# A minibinder on a Lacinutrix peptidoglycan-binding protein

The starting design is a 73-residue minibinder that lays its first helix, a loop and its second helix against a peptidoglycan-binding protein from Lacinutrix. All structures and binding changes here are a computational model's predictions rather than experimental observations.

Target sequence: MVRAKYQGVLDLGEKLKIQNGDVSEANGVLTVKGTAATQYEKNLLWDEIKAAGGENPSDIVADIAVADTSVFARHTVKSGETLGAIAKQYYGSAGKYNSIFKANTDILKNPDVIHPNQELIIPNL

Starting design: SLFAPLWRLPPQSELVEIRHAVRVALAALGKPGASSRSVERLVRRVRRAFREGRPMSDPAVREEFLRLLREAQ

Modelled complex:
């Protein structure tokens, strides 16, 4: 019953390839554990938990660690993206694009020029 | 430790995660039924620490927060 309610969380965890995952259910409470690659991916799992269980769900206990805390996320550039749009996606603010540029000067020479399939580091702020 | 998720909260944590960590810590102190007002006050204190640039792992922040957890109703 509670597993079905949170199936979207479990499916996302598989898509994100969460390491050392463990899922159990007892007394109407789902317990999930695992390690996300980055803080952004942990945030995605928590967004999914919120979508299924609301702002304060009482039927799930989650313990999700982060393997690589040196970055916030990693991003593969899609066709038509700008650094501003990417900054909006990860930081909620297009104005923070320069932080992404500065973290990727090994492959980016101009903040206005990025290409599909470039692999960007999204730094912690 | 049941407090470890709380001390490991990074500043980029989602609000739902912060609230979850607070409730787990309160349950560990025998307060699983703490009021929503008490929980939200604790959540705001976490967010204040982050705005001040202080992690929850800072010993002074941790000591103050433990006191607030024990006082919560």
């Amino acid at each position: 019953m509670v597993r079905a309610k949170y199936q979207g969380v479990l499916d996302l965890g598989e898509k994100l390839k969460i390491q050392n995952g463990d899922v159990s259910e007892a007394n109407g409470v789902l317990t999930v554990k695992g390690t996300a690659a980055t803080q952004y991916e942990k945030n995605l799992l928590w967004d999914e938990i919120k979508a299924a269980g609301g702002e304060n769900p009482s039927d799930i206990v989650a313990d999700i660690a982060v393997a690589d805390t040196s970055v916030f996320a990693r991003h593969t550039v899609k066709s038509g993206e700008t650094l501003g749009a990417i900054a909006k996606q990860y930081y909620g603010s297009a104005g923070k694009y320069n932080s992404i540029f500065k973290a990727n000067t090994d492959i980016l020479k101009n903040p206005d020029v990025i290409h599909p399939n470039q692999e960007l580091i999204i730094p912690n702020l | 430790s049941l407090f470890a998720p709380l001390w490991r909260l990074p500043p980029q944590s989602e609000l739902v995660e912060i609230r979850h960590a607070v409730r787990v810590a309160l349950a560990a102190l025998g307060k699983p039924g703490a009021s929503s007002r008490s929980v939200e006050r604790l959540v705001r204190r976490v967010r204040r620490a982050f705005r001040e640039g202080r992690p929850m792992s800072d010993p002074a922040v941790r000591e103050e927060f433990l006191r607030l957890l024990r006082e919560a109703q």

From the binder's first helix, R8 forms a salt bridge with target D63. In the loop, P10 rests on target Q39, Q12 on target F72, and E14 on target N43 and W46, close to D47. The second helix surrounds that same tryptophan with binder V16, E17 and H20, while binder R19 and R23 reach the target loop carrying E55 and N56.

Each candidate is made from the template, meaning the best design so far, and compared with it.

## S13->L

Applied to this binder, S13->L is predicted to be detrimental to binding. The loop serine only grazes target Q39 and N43, and the leucine variant has no reliable pose. A greasy side chain may suit this polar edge poorly, though such faint contacts explain little.

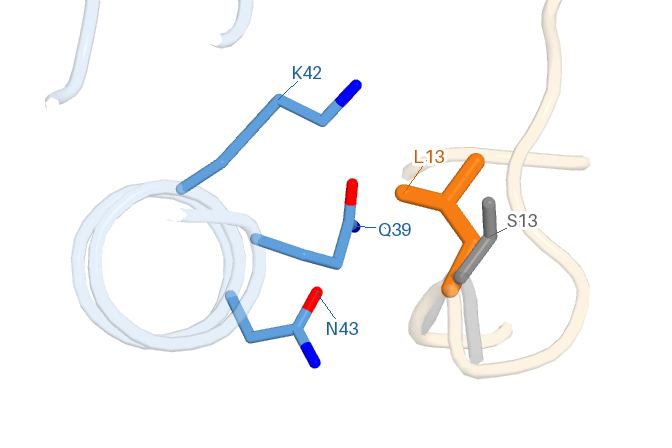
S13->L overlaid on the template's pose near target Q39, K42 and N43, with the old side chain gray, the new one orange and target residues blue. Throughout, dashed lines are the polar contacts of just the one model drawn; the description keeps to bonds found in a majority of the models.

## V16->K, E17->L and R23->K

Assuming the binder acquires V16->K, E17->L and R23->K, the complex is expected to be less stable. In the template, V16 lies against target W46, K50 and E55, E17 pairs with target K42, and R23 hydrogen-bonds to target N56. No convincing pose emerges. Removing an acid and adding a lysine near two target lysines could be unfavorable, but the changes cannot be judged separately.

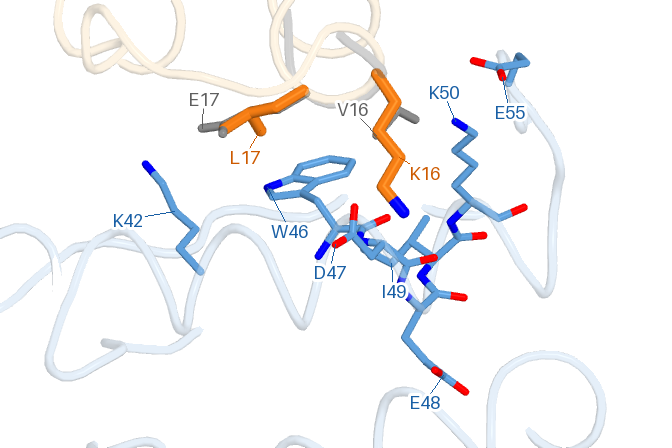
V16->K and E17->L on the template's pose, with target K42, W46, K50 and E55.

## Q12->H, E14->L and R23->H

The candidate with Q12->H, E14->L and R23->H is predicted to underperform the template. It alters the loop's contacts with target F72, N43 and W46, and shortens the side chain that reaches target N56. Leucine removes a negative charge beside target D47, but any benefit is hidden in a combination whose placement is uncertain.

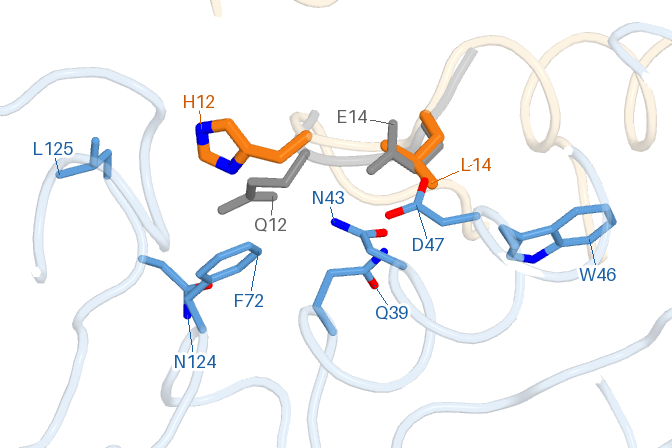
Q12->H and E14->L on the template's pose, with target N43, W46, D47 and F72.

## R23->P

Predicted affinity after R23->P stands below the template's. Arginine both touches and hydrogen-bonds to target N56. Proline cannot donate that bond and tends to distort helices, and either could explain why the variant finds no clear pose.

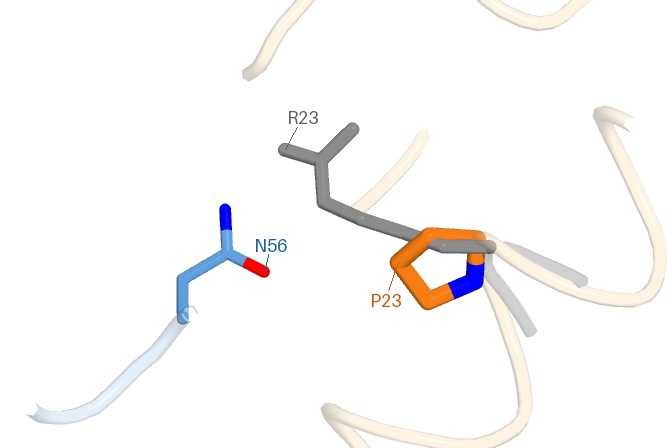
R23->P on the template's pose, beside target N56.

## R19->M

Owing to R19->M, the modelled complex weakens. R19 grips target E55 through a salt bridge and a hydrogen bond to its backbone, and leans on target N56. Methionine is long but offers neither charge nor donor, so the lack of a dependable pose suggests that the polar tip matters.

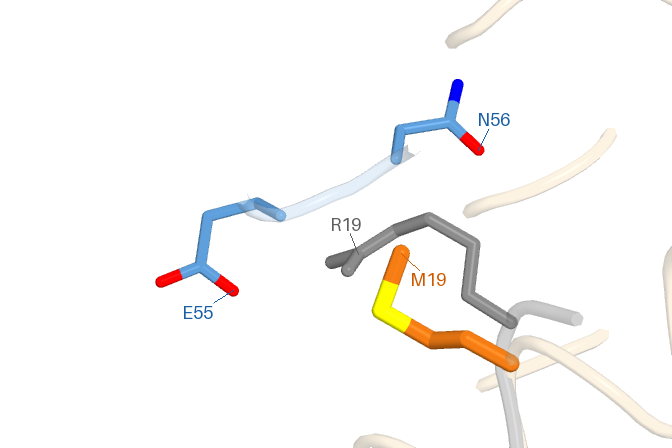
R19->M on the template's pose, with target E55 and N56.

## E17->A

For the E17->A variant, predicted binding deteriorates. The glutamate lies along target W46 and forms a salt bridge with target K42. Alanine suits a helix but lacks the reach and the charge, which probably explains why the binder no longer docks convincingly.

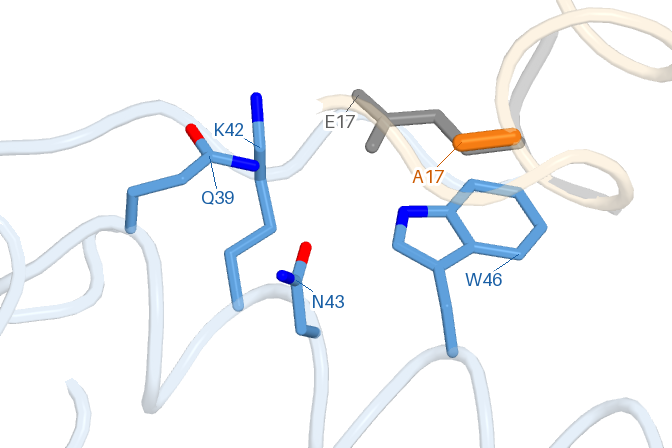
E17->A on the template's pose, with target K42 and W46.

## E14->K, V16->R and R23->K

Together, E14->K, V16->R and R23->K are predicted to be detrimental to binding. Lysine at binder position 14 could in principle pair with target D47, but arginine replaces a valine next to target K50, and the donor to target N56 gets shorter. The pose is unresolved, and no single change can be blamed.

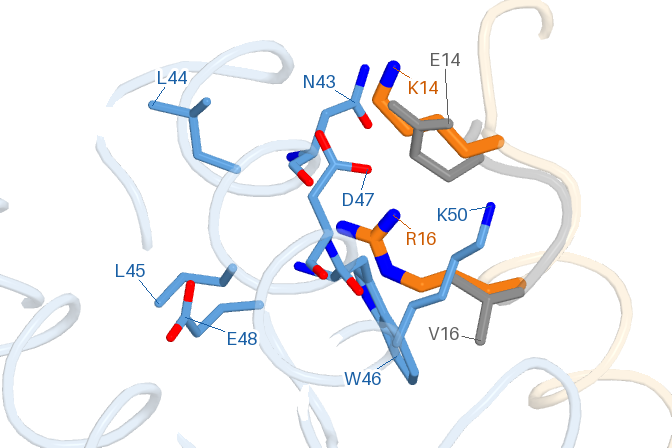
E14->K and V16->R on the template's pose, with target N43, W46, D47 and K50.

## V16->L

Should the binder acquire V16->L, the complex is expected to be less stable. Valine sits against target W46, K50 and E55, and leucine keeps its hydrocarbon character, yet yields no trustworthy pose. The contacts do not explain this, although side-chain shape may matter.

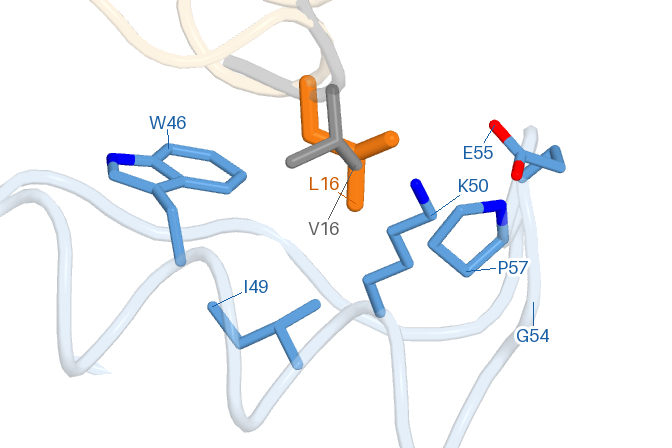
V16->L among target W46, K50, E55 and P57.

## E14->H

The E14->H candidate is predicted to outperform the template by a wide margin. Glutamate held a negative charge close to target D47. Histidine instead hydrogen-bonds to that aspartate, lies against it and W46, and bonds through its own backbone to target N43. Binder V16 also gains contact with target P57. Trading repulsion for a hydrogen bond is the likely reason for the gain, and this candidate becomes the template.

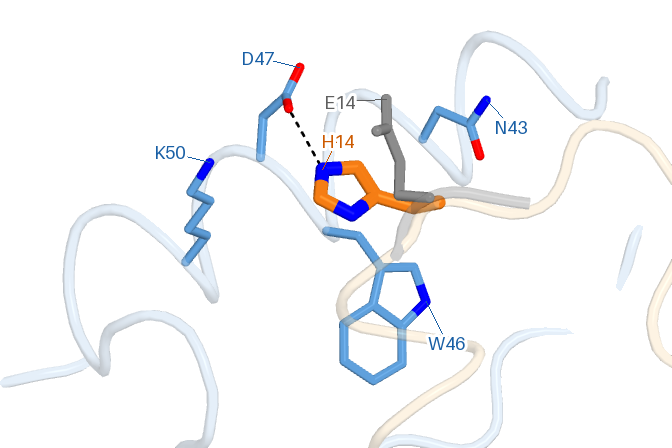
E14->H with target N43, W46, D47 and K50.

## Q12->F

Computed affinity after Q12->F falls below that of the new template. Phenylalanine keeps the backbone hydrogen bond to target N43 and the contact with F72, and extends to target N124 and L125. Meanwhile binder R23 stops resting against target N56. The added surface may come at the cost of fit elsewhere, and Q12 stays for now.

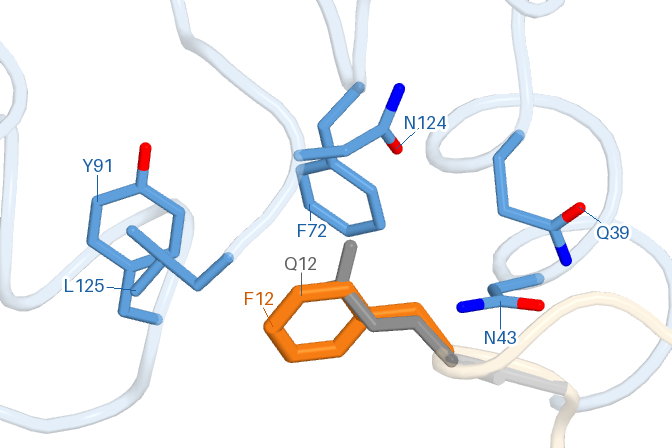
Q12->F with target N43, F72, N124 and L125.

## P10->L, H14->N and R23->N

Owing to P10->L, H14->N and R23->N, the modelled complex weakens sharply. These replace the proline on target Q39, the histidine bonded to target D47 and the arginine at target N56, and no credible pose remains. Asparagine can donate hydrogen bonds but may be too short at either site; the effects are not separable.

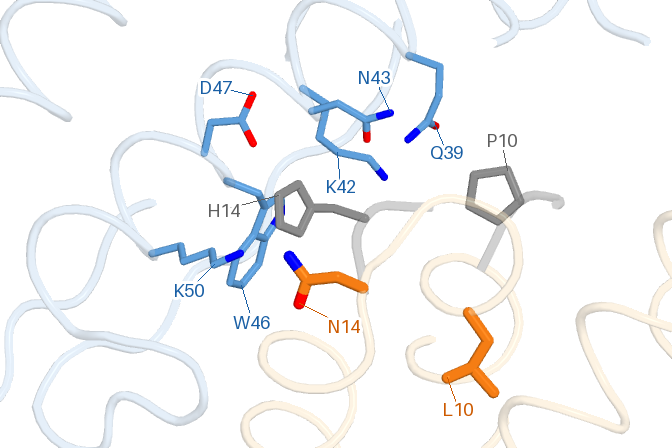
P10->L and H14->N on the template's pose, with target Q39, N43, W46 and D47.

## E17->W

For the E17->W variant, predicted binding deteriorates greatly. Tryptophan offers ample surface to target W46 but cannot replace the salt bridge to target K42, and the pose becomes uncertain. Since alanine also loses ground here, the missing charge is a plausible common cause.

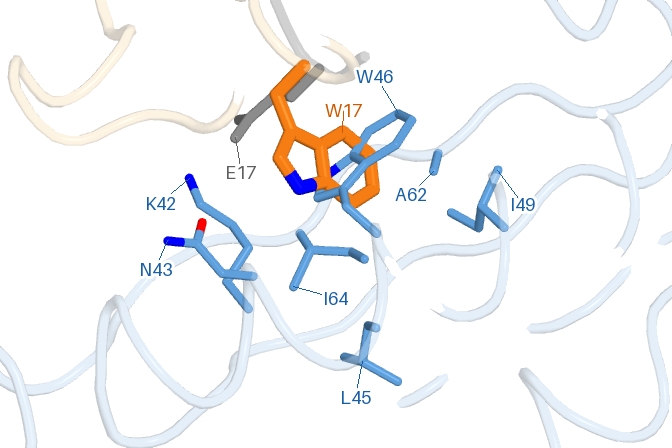
E17->W on the template's pose, with target K42, W46 and I64.

## H14->L, E17->M and R23->Q

Applied together, H14->L, E17->M and R23->Q are predicted to be very detrimental to binding. The hydrophobic replacements cannot keep the bond to target D47 or the ion pair with target K42, and glutamine has less reach toward target N56. The model cannot place this variant reliably, perhaps because of the combined polar losses.

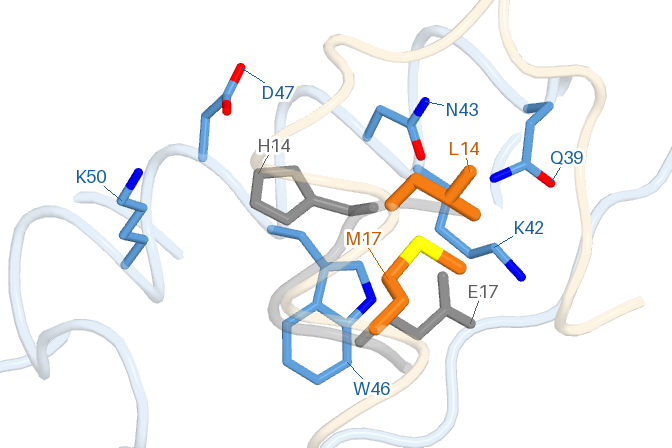
H14->L and E17->M on the template's pose, with target K42, W46 and D47.

## Q12->S, H14->T and R23->L

With Q12->S, H14->T and R23->L, the complex is expected to be much less stable. Smaller side chains now face target F72, W46 and D47, and leucine has no donor for target N56. No settled pose appears, and the loss could come from any or all of these.

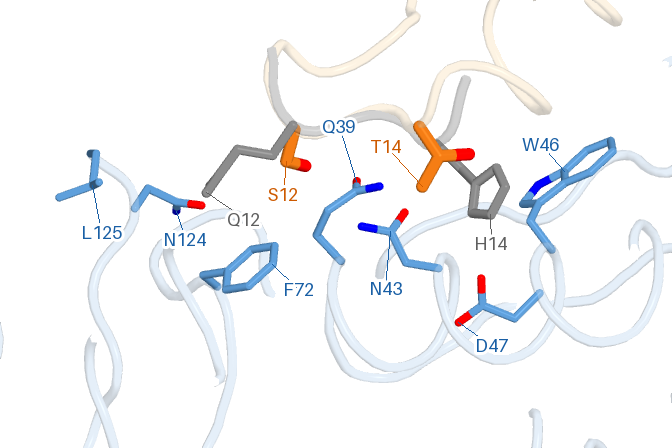
Q12->S and H14->T on the template's pose, with target N43, W46, D47 and F72.

## E17->G

The E17->G candidate is predicted to fall far short of the template, with no well-defined pose. Glycine removes the side chain that meets target K42 and W46, and may also loosen the helix. It is further evidence that the glutamate matters.

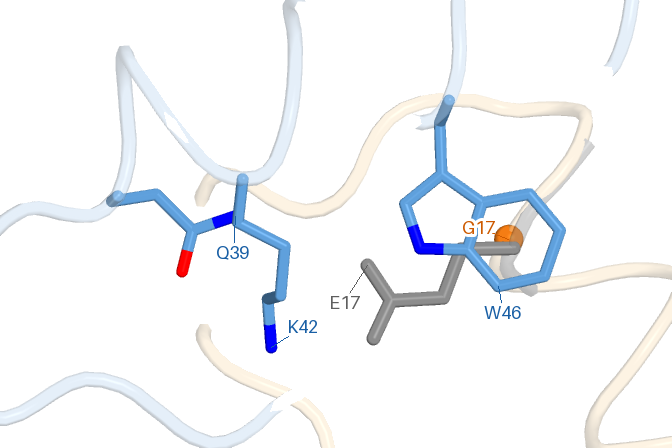
E17->G on the template's pose, with target Q39, K42 and W46.

## S13->Y, H14->M and E17->Q

Predicted affinity after S13->Y, H14->M and E17->Q stands far below the template's, and the docking is unclear. Tyrosine adds bulk near target Q39 and N43, methionine gives up the bond to target D47, and glutamine keeps glutamate's shape without its charge. This fits a need for the salt bridge to target K42 but does not isolate it.

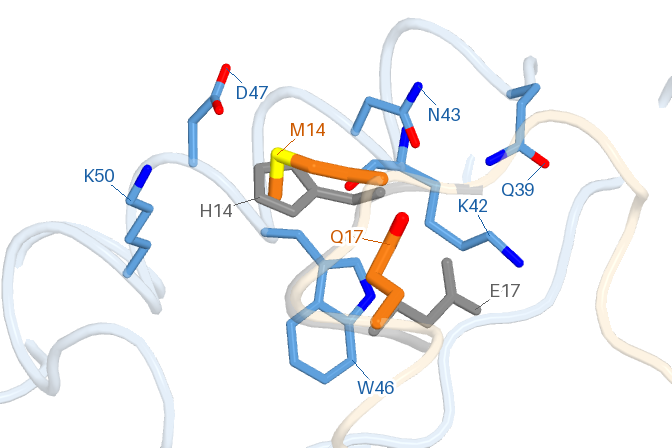
H14->M and E17->Q on the template's pose, with target K42, N43, W46 and D47.

## P10->S, Q12->F and V16->W

Owing to P10->S, Q12->F and V16->W, the modelled complex strengthens. Serine hydrogen-bonds to target Q39, which proline only touched. F12 keeps the backbone bond to target N43 but lies against Q39 and N124 instead of F72. W16 retains valine's contacts with target W46, K50 and E55, loses P57, and adds a hydrogen bond to the W46 backbone, something neither valine nor leucine can do with its side chain.

Elsewhere, binder R8 gains contact with target A65, and binder H14 now bonds to the backbone of target N43 rather than through its own. Q12->F alone was unfavorable, so the gain presumably depends on one or both companions. All three changes enter the template.

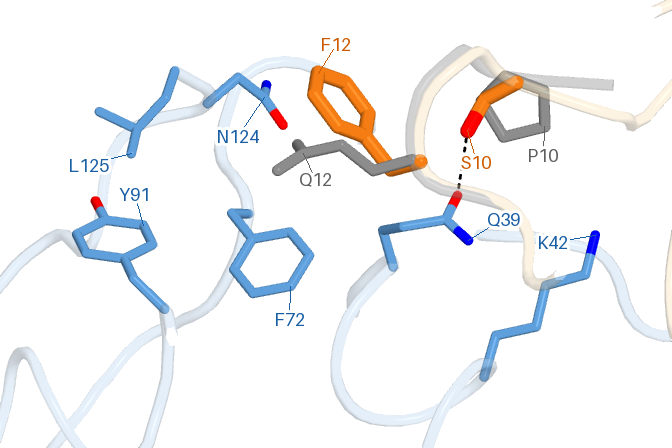
P10->S and Q12->F with target Q39, F72, N124 and L125.

## P32->A

For the P32->A variant, predicted binding deteriorates markedly and the pose is unreliable. This loop proline has no persistent contact with the target, so the interface does not explain the result. It may help hold the binder's own shape.

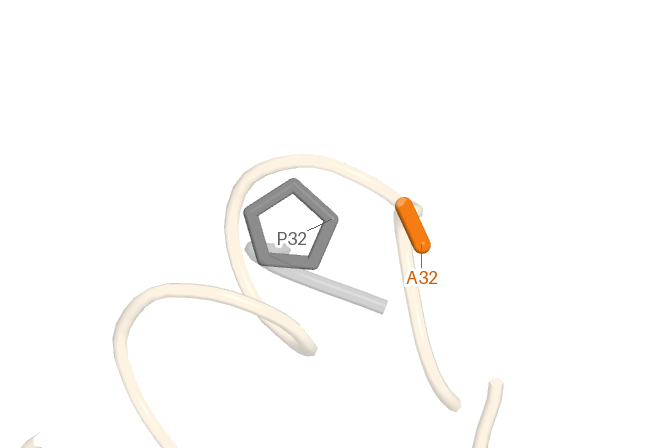
P32->A on the template's pose, with no target residue close enough to be drawn.

## P5->R

Applied to the template, P5->R is predicted to be strongly detrimental to binding. Arginine keeps the first-helix proline's contact with target D63 and adds a hydrogen bond to the backbone of target A62. However, binder H14 loses its bond and packing with target N43, and binder W16 switches its bond from the backbone of target W46 to that of G54. The local gain seems to shift the binder off more valuable contacts, and P5 stays.

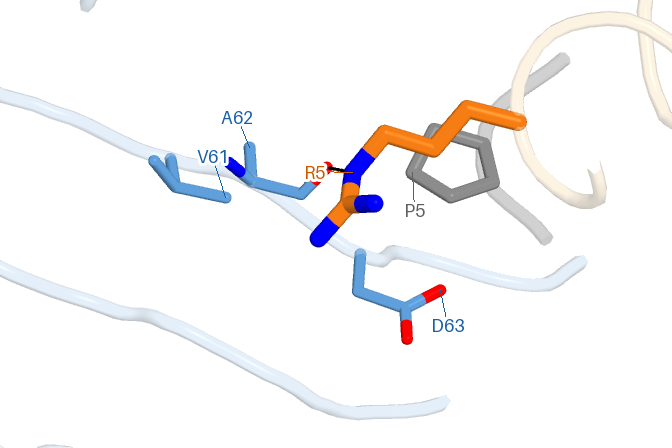
P5->R with target V61, A62 and D63.

## What this target wants from a binder

The best design carries P10->S, Q12->F, E14->H and V16->W. It has a confidently modelled interface and is predicted to bind far better than the start.

Final design: SLFAPLWRLSPFSHLWEIRHAVRVALAALGKPGASSRSVERLVRRVRRAFREGRPMSDPAVREEFLRLLREAQ

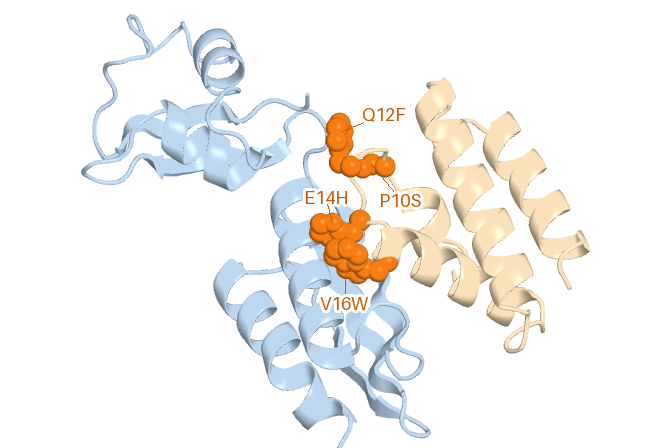
The final complex, with the target pale blue, the binder pale orange and the side chains that differ from the start as orange spheres.

The predictions favor surrounding target W46 with side chains that both pack and make polar bonds. Histidine at binder position 14, bonded to target D47, gives the clearest gain. Glutamate at 17 pairs with target K42, and arginine at 19 with target E55. Tryptophan at 16, a small polar serine at 10 and an aromatic ring at 12 are supported only as a set.

Around this center, the predictions favor keeping binder R23 at target N56. Binder R8 at target D63, and H20 and V24 at target V61, also contribute contacts but are never varied.

The modelled results argue against an acid beside target D47, against removing the charge at binder position 17 or 19, against leucine at 13 or 16, and against proline at 23. They also favor leaving binder P5 and P32 in place. An added contact appears worthwhile only when the rest of the interface stays well seated.